# Annotated walk-through: a nanobody against an ArsR/SmtB family metalloregulator

The target is a metalloregulator, an ArsR/SmtB family transcription factor from Gammaproteobacteria; the sequence shown may be one domain of it.

Target sequence: MNVINFYKLLSDPSRLKILLLLQQEELCVCELMHALEESQPKVSRNLSELKKGKLVIDRKSAQWVFYKLNPDLESWIKNVITETGKFNSQLTSTPLSRLDKMENRPNKF

Starting nanobody, with both chains numbered sequentially from their first residue: QVQLQESGGGLVQAGGSLRLSCAVSGIISFIGRSYWYRQAPGKQRELVAIIRPRGTTQYADSAKGRFTISRDNTKNTVYLQMDNLKPEDTAVYYCNANMLFTSYWGQGTQVTVSS

The two are predicted to dock like this:
């Protein structure tokens, strides 16, 4: 991936928060909407851009589509995402608290 | 390479208890959402319990009140305490754990509950 395009993807606050939240666990659109307090079209558009840039992948589980960080990313990209999350936990603290309180999170029960 | 190994299965009488362990070994940076699944003979694999990276838990209706999922971050081990076991709980139990960029499955441990 081109380094400039990588940083362009990260420069959007919503896309950056999505990446950092996916560092914690795979999430579906509804969980990301709840965590970020953002609309479905906005979350879906940002996920599409992240997927096009190969930063995230999706997988199906029952009726749900979950997103996760792409396991095949170059090491330097993985390191940037990891270090960004490690030193900028304030970006995700409130979204993570919302997820902890979210009822009926999508699962295959 | 990361590996998950379940242990603690076996034969137990109805009403008894077992504690399953899922030890995570290898190069581990972060353990995210973790799960216990089970698969009885001739049945689909079903999700039994979830523990999230911040410690909140969820259970299938069949497990609520009898099973407890927990985690020891110092040992990189996920547990399933199973109490008041019933013959219907007989299955192979699998752990699944999410890492930062990959998720992993264990090989399974057999639980057999006799009447």
């Amino acid at each position: 991936m081109n380094v400039i395009n990588f940083y362009k993807l990260l420069s959007d606050p919503s896309r950056l928060k999505i990446l950092l939240l996916l560092q914690q666990e795979e999430l579906c659109v509804c969980e990301l909407m709840h965590a970020l307090e953002e609309s479905q079209p906005k979350v879906s558009r940002n996920l599409s851009e992240l997927k096009k840039g190969k930063l995230v992948i999706d997988r199906k589980s029952a009726q749900w589509v979950f997103y996760k960080l792409n396991p095949d990313l170059e090491s330097w990209i993985k390191n940037v995402i990891t270090e960004t999350g490690k030193f900028n936990s304030q970006l995700t603290s409130t979204p993570l608290s919302r997820l902890d309180k979210m009822e009926n999170r999508p699962n295959k029960f | 390479q990361v590996q998950l190994q379940e242990s603690g299965g076996g034969l137990v009488q109805a009403g008894g208890s077992l504690r399953l362990s899922c030890a995570v070994s290898g190069i581990i940076s972060f353990i995210g959402r973790s799960y216990w699944y089970r698969q009885a003979p001739g049945k689909q694999r079903e999700l039994v319990a979830i523990i999230r990276p911040r410690g909140t838990t969820q259970y299938a209706d069949s497990a609520k009140g009898r099973f407890t999922i927990s985690r020891d971050n110092t040992k990189n081990t996920v547990y399933l305490q199973m109490d008041n076991l019933k013959p219907e709980d007989t299955a192979v139990y699998y752990c699944n754990a999410n890492m930062l960029f990959t998720s992993y499955w264990g090989q399974g441990t057999q639980v057999t509950v006799s009447s």

Structures and outcomes alike are computed, not measured: a change in binding means a change in how favorably a structure prediction model rates the interface of that variant.

## Trial 1: aspartate in place of Thr102

The baseline is the starting nanobody. Its Thr102, in CDR3, only grazes the target's Pro71. The replacement exchanges a small, neutral, polar side chain for a negatively charged one.

Predicted outcome: no change in affinity. The baseline stays as it was.

Asp102 also does no more than graze Pro71. Elsewhere, the binder's Phe30 now packs against the target's Gln23, and the backbone of Leu100 hydrogen-bonds with the backbone of the same glutamine. Position 102 probably matters little because its side chain has so little contact to lose.

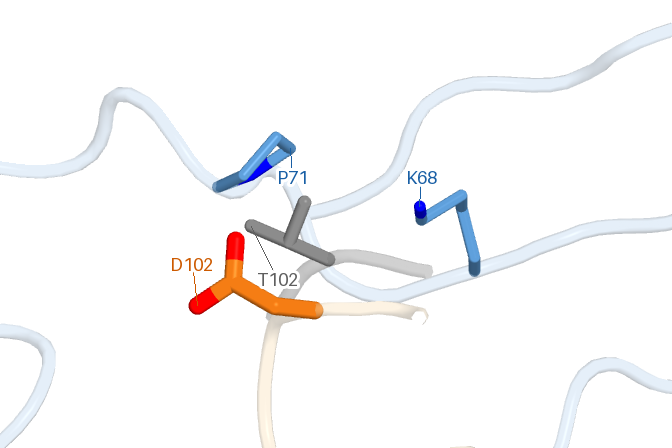
Aspartate (orange) in place of Thr102 (gray), with the target's Lys68 and Pro71 in blue. Only one of the repeated predictions is pictured each time, with dashes for its possible hydrogen bonds; some don't hold up in repeat predictions, and the text doesn't count them.

## Trial 2: isoleucine in place of Pro53, glutamine in place of Tyr59, glycine in place of Ser103

Three replacements arrive together. In the baseline, Pro53 in CDR2 packs against the target's Gln24 and Glu25. Tyr59, also in CDR2, makes slight contact with Phe109, and Ser103 in CDR3 does the same with Lys68.

This variant is predicted to bind more weakly than the baseline, which is kept.

The model cannot place any of the three new residues with confidence, so there are no new contacts to interpret. Pro53 had the most contact to lose, but nothing here separates its share from the other two.

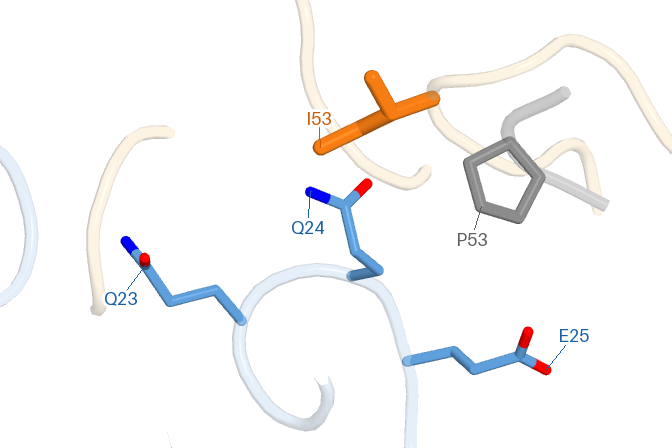
Isoleucine in place of Pro53, near the target's Gln23, Gln24 and Glu25.

## Trial 3: serine in place of Gly32

Gly32 sits in CDR1 and just brushes the target's Gln24. Serine adds a small hydroxyl-bearing side chain.

The variant is likely to bind the target less avidly than the baseline, so Gly32 stays.

Ser32 has no reliably predicted position. A serine could in principle hydrogen-bond with a glutamine, but no such bond appears, and the contacts do not explain the loss.

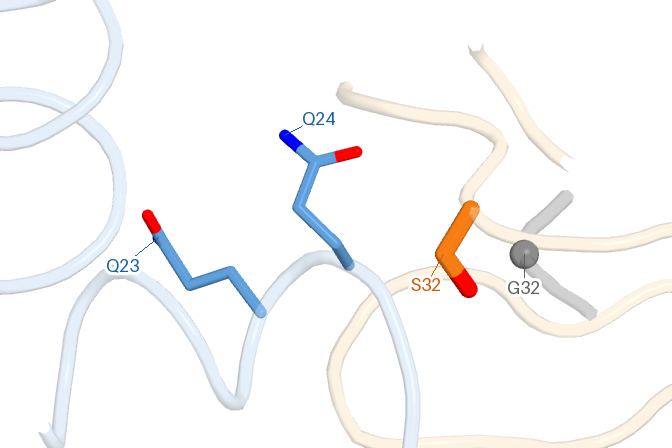
Serine in place of Gly32, near the target's Gln23 and Gln24.

## Trial 4: methionine in place of Phe101

Phe101, in CDR3, packs against the target's Leu69, Leu73 and the chain of Lys78. Methionine is also hydrophobic, but it is flexible and has no aromatic ring.

Against the target, the methionine form is predicted to perform far worse than the baseline. Phe101 is retained.

The model gives Met101 no trustworthy placement. The likely lesson is that hydrophobic character alone is not enough here, and that the phenylalanine ring contributes something methionine cannot replace.

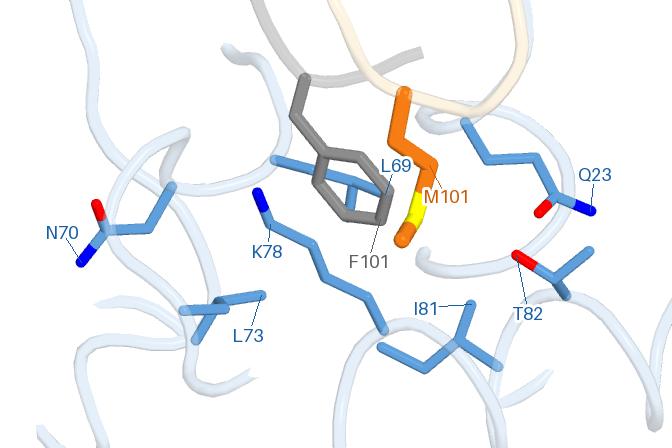
Methionine in place of Phe101, near the target's Leu69, Leu73, Lys78 and Ile81.

## Trial 5: threonine in place of Arg33

Arg33, in CDR1, packs against the target's Glu25 and forms a salt bridge with it. It also lies close to Arg105, which carries the same positive charge. Threonine is shorter and uncharged.

The replacement is expected to strengthen the complex with the target. Thr33 joins the baseline.

Thr33 hydrogen-bonds with the backbone of Gln24 through both its own backbone and its side chain. There are costs: the salt bridge goes, Pro53 no longer packs against Glu25, and the binder's Arg52 now sits near the like-charged Lys108. Relief from the repulsion between Arg33 and Arg105, together with the new hydrogen bonds, may outweigh them.

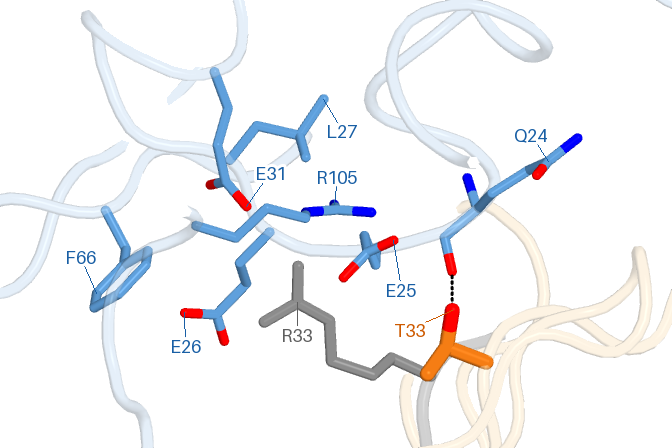
Threonine in place of Arg33, near the target's Gln24, Glu25 and Arg105.

## Trial 6: tryptophan in place of Met99

In the baseline, now carrying Thr33, Met99 in CDR3 has no lasting contact with the target. Tryptophan offers a much larger aromatic surface.

Tryptophan in place of Met99: a worse binder, by prediction. Met99 remains.

Trp99 only skims the target's Gln23. A bulky, largely hydrophobic side chain with so little to rest on probably gains too little to justify its size in this setting.

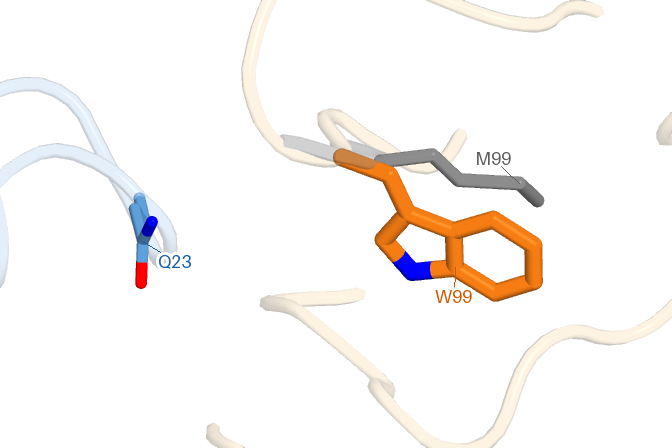
Tryptophan in place of Met99, near the target's Gln23.

## Trial 7: arginine in place of Ile50

Ile50, in CDR2, packs against the target's Lys108 and Phe109. Arginine is longer and positively charged.

Predicted outcome: loss of affinity. Ile50 stays in the baseline.

Arg50 does form a salt bridge with Glu25, and the binder's Arg52 gains one with Asp100 and moves out of Lys108's range. But Arg50 itself lies near two like charges, Arg105 and Lys108, while its packing on Phe109 is gone and Leu47 no longer packs on Lys108. Repulsion and lost hydrophobic contact plausibly outweigh the new salt bridges.

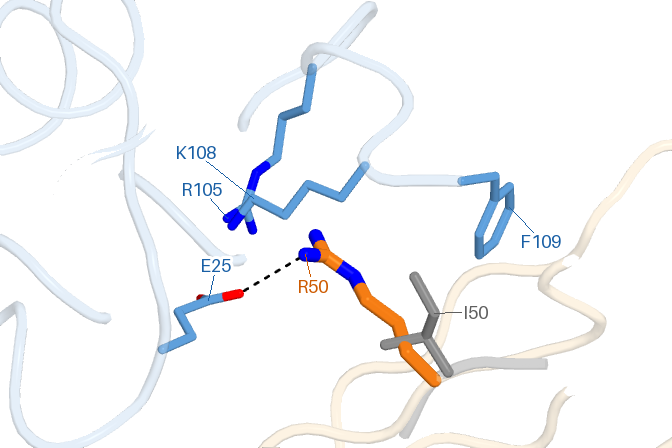
Arginine in place of Ile50, near the target's Glu25, Arg105, Lys108 and Phe109.

## Trial 8: aspartate in place of Pro53

Pro53 packs against the target's Gln24 in the current baseline. Aspartate puts a negative charge in place of its compact, nonpolar ring.

This variant is predicted to bind more weakly than the baseline, and Pro53 is kept.

Asp53 makes only marginal contact with Gln24, and the backbone hydrogen bond between the binder's Thr33 and Gln24 disappears. Gln24 has no charge to pair with aspartate, so the lost packing probably goes uncompensated.

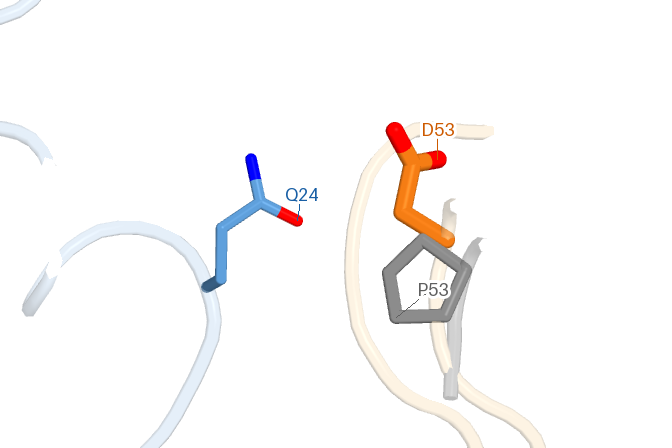
Aspartate in place of Pro53, near the target's Gln24.

## Trial 9: aspartate in place of Pro53, tryptophan in place of Phe101

The same aspartate is now paired with a change in CDR3. Pro53 still packs against Gln24, and Phe101 packs against the target's Leu69, Leu73, Lys78 and Ile81.

The double variant is likely to bind the target less avidly than the baseline, which does not change.

Asp53 again has only a light touch on Gln24. Trp101 keeps all four of phenylalanine's contacts and adds a hydrogen bond to Thr82. Since aspartate alone is already predicted to weaken binding, this result cannot show whether tryptophan helps or harms.

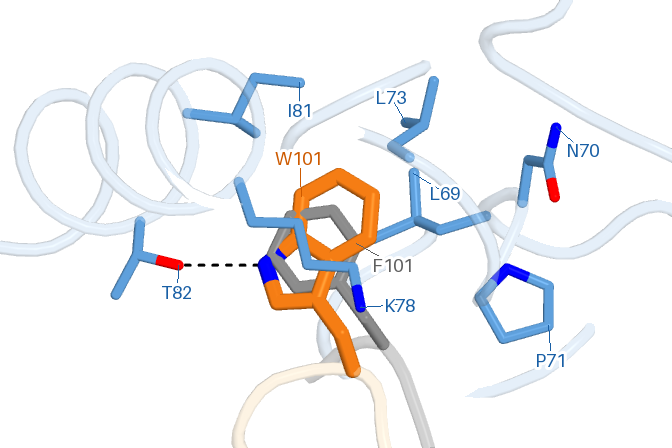
Tryptophan in place of Phe101, near the target's Leu69, Leu73, Lys78, Ile81 and Thr82.

## Trial 10: glycine in place of Leu100

Leu100, in CDR3, packs against the target's Gln23 and Thr82, and its backbone hydrogen-bonds with that of Gln23. Glycine removes the side chain altogether.

Against the target, the glycine form is predicted to perform better than the baseline. Gly100 is carried forward.

The backbone hydrogen bond with Gln23 survives and the packing is lost. The contacts do not directly account for a gain, though Gln23 and Thr82 are both polar, so leucine's hydrophobic side chain may have been poorly matched to them.

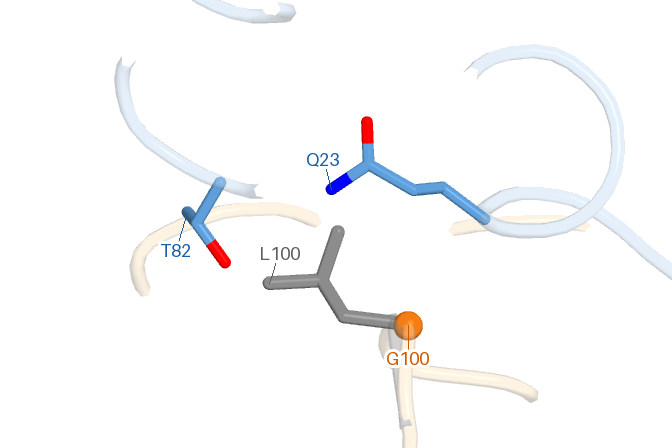
Glycine in place of Leu100, near the target's Gln23 and Thr82.

## Trial 11: tryptophan in place of Phe101

Here tryptophan is tested alone, on a baseline that carries Thr33 and Gly100. Phe101 packs against Leu69, Leu73, Lys78 and Ile81.

The replacement is expected to weaken the complex with the target. Phe101 stays.

Trp101 keeps those contacts, adds packing on Asn70, and hydrogen-bonds with Thr82 and the backbone of Lys78. On paper that is a richer set of contacts, so they do not explain the loss; tryptophan's greater bulk may carry a cost that a list of contacts does not show.

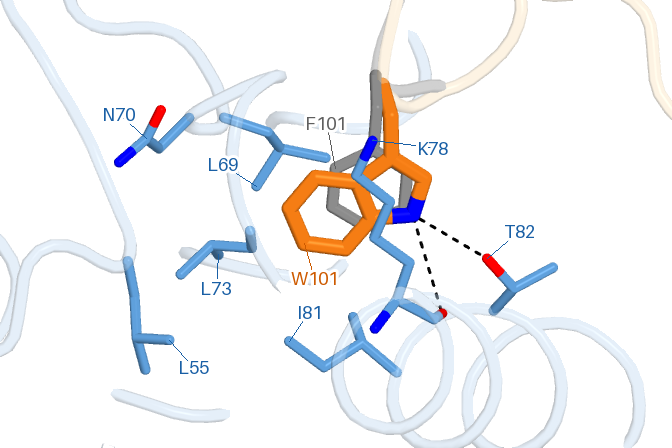
Tryptophan in place of Phe101, near the target's Leu69, Asn70, Leu73, Lys78, Ile81 and Thr82.

## Trial 12: tyrosine in place of Phe101

Tyrosine keeps phenylalanine's ring and adds a hydroxyl group. The residue it replaces has the same four partners as before: Leu69, Leu73, Lys78 and Ile81.

Tyrosine in place of Phe101: a much worse binder, by prediction. The baseline is unchanged.

Tyr101 packs only on Leu69 and Lys78, and its side chain hydrogen-bonds with the backbone of Lys78. Contact with Leu73 and Ile81 is gone. A polar hydroxyl is probably a poor fit among these hydrophobic side chains, and one hydrogen bond does not make up for it.

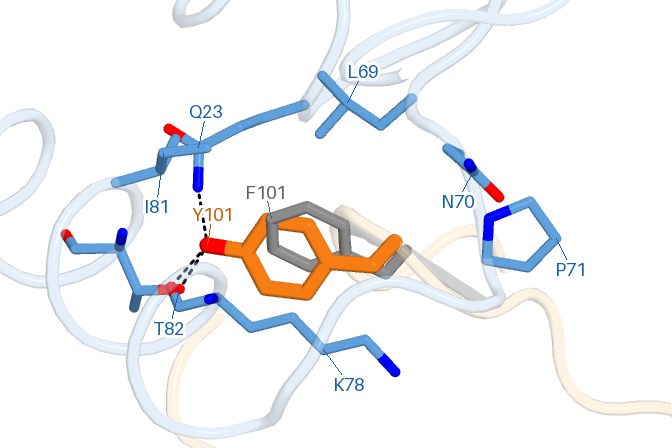
Tyrosine in place of Phe101, near the target's Leu69, Lys78 and Ile81.

## Trial 13: glutamate in place of Phe101

Glutamate replaces the aromatic ring with a flexible, negatively charged chain, at the position that packs against Leu69, Leu73, Lys78 and Ile81.

Predicted outcome: a large loss of affinity. Phe101 is retained.

The model finds no dependable position for Glu101. Lys78 might seem a natural partner for a negative charge, but no salt bridge is seen. The likely problem is a charged group placed among leucines and an isoleucine.

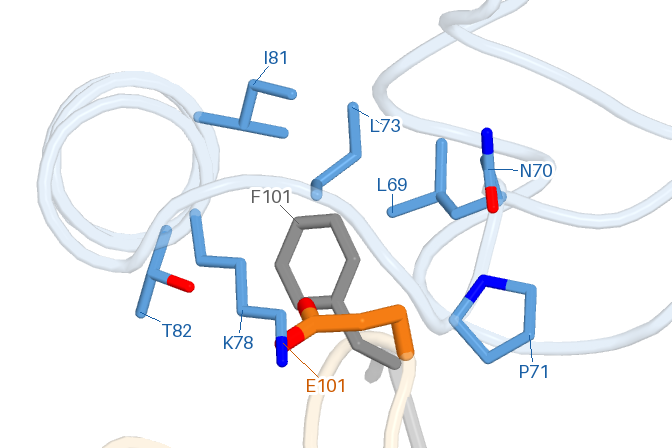
Glutamate in place of Phe101, near the target's Leu69, Leu73, Lys78 and Ile81.

## Trial 14: tyrosine in place of Gly32, leucine in place of Arg54, serine in place of Thr56

Gly32 in CDR1 lightly touches Gln24. In CDR2, Arg54 packs against the target's Leu96 and forms a salt bridge with Asp100, while Thr56 packs against and hydrogen-bonds with Asp100.

This variant is predicted to bind more strongly than the baseline. All three replacements are carried forward.

Tyr32 touches Gln24 as lightly as glycine did. Leu54 gives up the salt bridge but packs on Leu96, Ser97 and Asp100. Ser56 keeps its contacts with Asp100 and adds a hydrogen bond from its backbone. Nearby, Thr33 gains a hydrogen bond to Gln24, while Asn98 loses one to that residue's backbone. Wider packing by Leu54 may help, but the three changes are not separated.

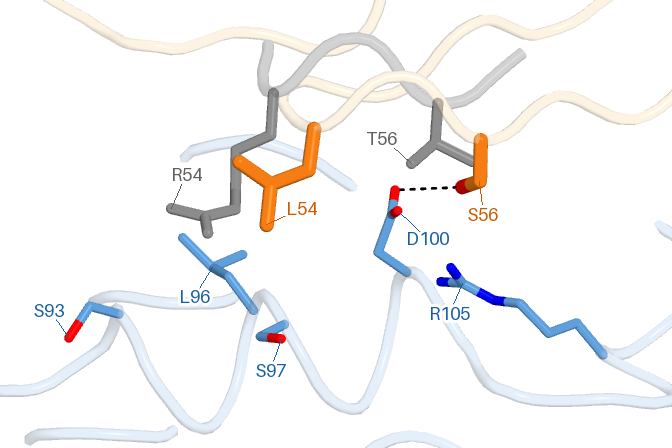
Leucine in place of Arg54 and serine in place of Thr56, near the target's Leu96, Ser97 and Asp100.

## Trial 15: arginine in place of Ile31, tryptophan in place of Met99

Ile31, in CDR1, grazes the target's Gln24 and Leu96. Met99, in CDR3, has a glancing contact with Gln23.

The double variant is likely to bind the target more avidly than the baseline. Both replacements are kept.

Arg31 packs along Lys86, and its backbone hydrogen-bonds with Gln24. Trp99 now packs against Gln23, Gln24, Thr82, Gly85 and Lys86, far more than it reached in Trial 6. That broad aromatic contact is a plausible source of the gain, but Arg31 and the altered baseline may both contribute.

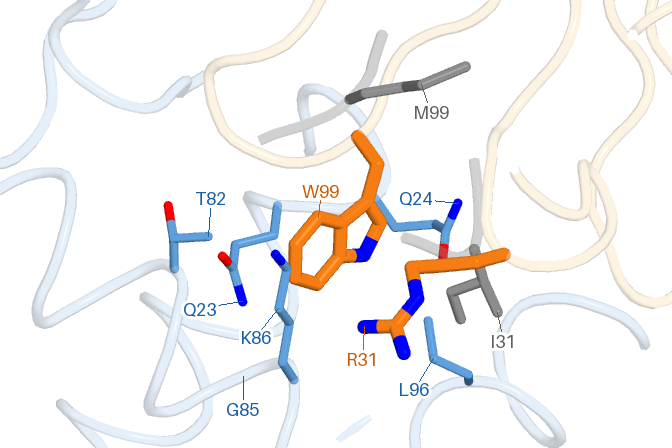
Arginine in place of Ile31 and tryptophan in place of Met99, near the target's Gln23, Gln24, Thr82, Gly85 and Lys86.

## Trial 16: isoleucine in place of Arg31, threonine in place of Tyr35

The first replacement restores the original residue at position 31, where arginine packs on Lys86 and its backbone hydrogen-bonds with Gln24. The second changes Tyr35, also in CDR1, which makes faint contact with Gln24 and Glu25.

Against the target, this form is predicted to perform far worse than the baseline. Arg31 and Tyr35 stay.

Ile31 keeps the backbone hydrogen bond but loses the packing on Lys86, and Thr35 has no stable contact with the target. These losses look small beside the predicted drop, so the contacts do not fully explain it, and the two replacements cannot be told apart.

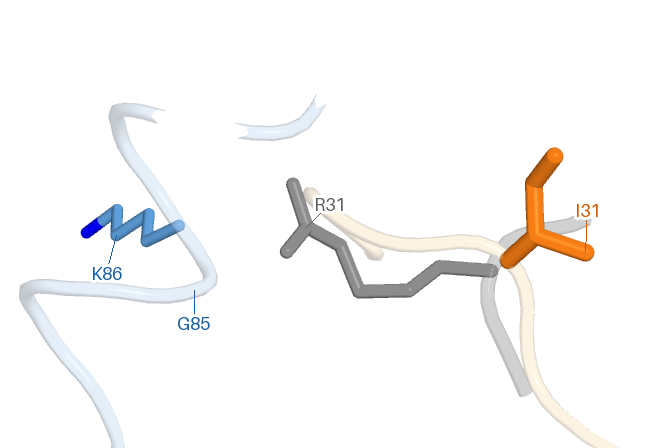
Isoleucine in place of Arg31, near the target's Gly85 and Lys86.

## Trial 17: arginine in place of Phe101

Arginine brings a long, positively charged chain to the position where phenylalanine packs against Leu69, Leu73, Lys78 and Ile81.

The replacement is expected to weaken the complex with the target severely. Phe101 remains.

Arg101 has no confidently modelled position. The hydrophobic neighbors offer nothing to balance its charge, and Lys78 is positive too, so both features probably count against it.

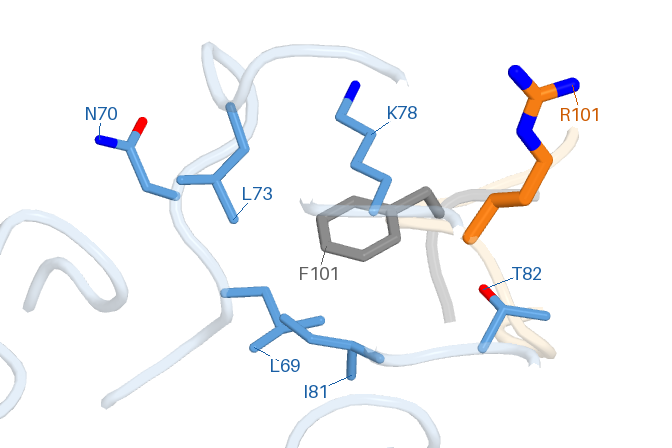
Arginine in place of Phe101, near the target's Leu69, Leu73, Lys78 and Ile81.

## The final design

The best design is the Trial 15 variant. It differs from the starting nanobody by Arg31, Tyr32, Thr33, Leu54, Ser56, Trp99 and Gly100, and is predicted to bind far better than that starting point.

Final nanobody: QVQLQESGGGLVQAGGSLRLSCAVSGIISFRYTSYWYRQAPGKQRELVAIIRPLGSTQYADSAKGRFTISRDNTKNTVYLQMDNLKPEDTAVYYCNANWGFTSYWGQGTQVTVSS

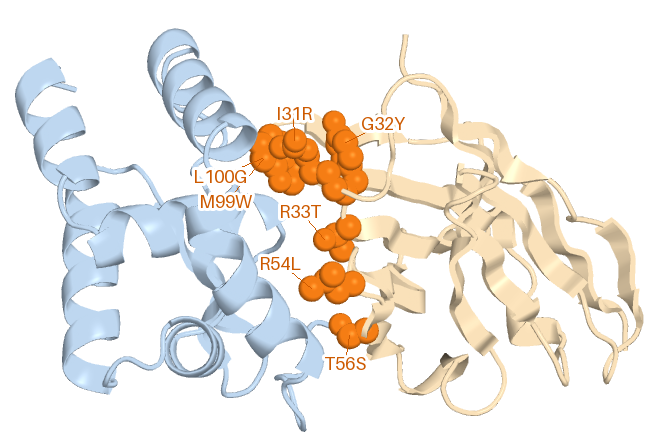
The whole final complex, with the target in pale blue, the binder in pale orange, and the side chains that differ from the start as orange spheres.

## What this target wants from a binder

The clearest preference is for phenylalanine at position 101, facing the target's Leu69, Leu73, Lys78 and Ile81. Every alternative tried is predicted to be worse: tryptophan plainly, and methionine, tyrosine, glutamate and arginine by a wide margin. The predictions favor a purely hydrophobic aromatic ring here, without charge or a hydroxyl.

Around Gln24, they favor a small, hydrogen-bonding threonine at position 33 over arginine, which sits too near Arg105. Pro53 is best kept: aspartate loses its packing, and isoleucine did poorly, though only alongside two other changes. At position 100, glycine is favored over leucine, with the backbone bond to Gln23 preserved.

Ile50 suits the surface near Phe109, where a hydrophobic side chain is favored and a positive charge meets Arg105 and Lys108. Near Asp100, Leu54 and Ser56 belong to a favored set, but their separate worth, and that of Tyr32, is untested.

Tryptophan at position 99 depends on its surroundings: unfavorable alone in an earlier baseline, favorable later beside Arg31, where it spreads over Gln23, Gln24, Thr82, Gly85 and Lys86. It is safest to treat the two as a pair. Tyr35 is also best left alone until it is tested by itself, while Thr102 appears to tolerate change.

Overall, the predictions favor hydrophobic contact where the target is hydrophobic, compact hydrogen-bonding residues near Gln24, and caution about adding positive charge close to Arg105 and Lys108.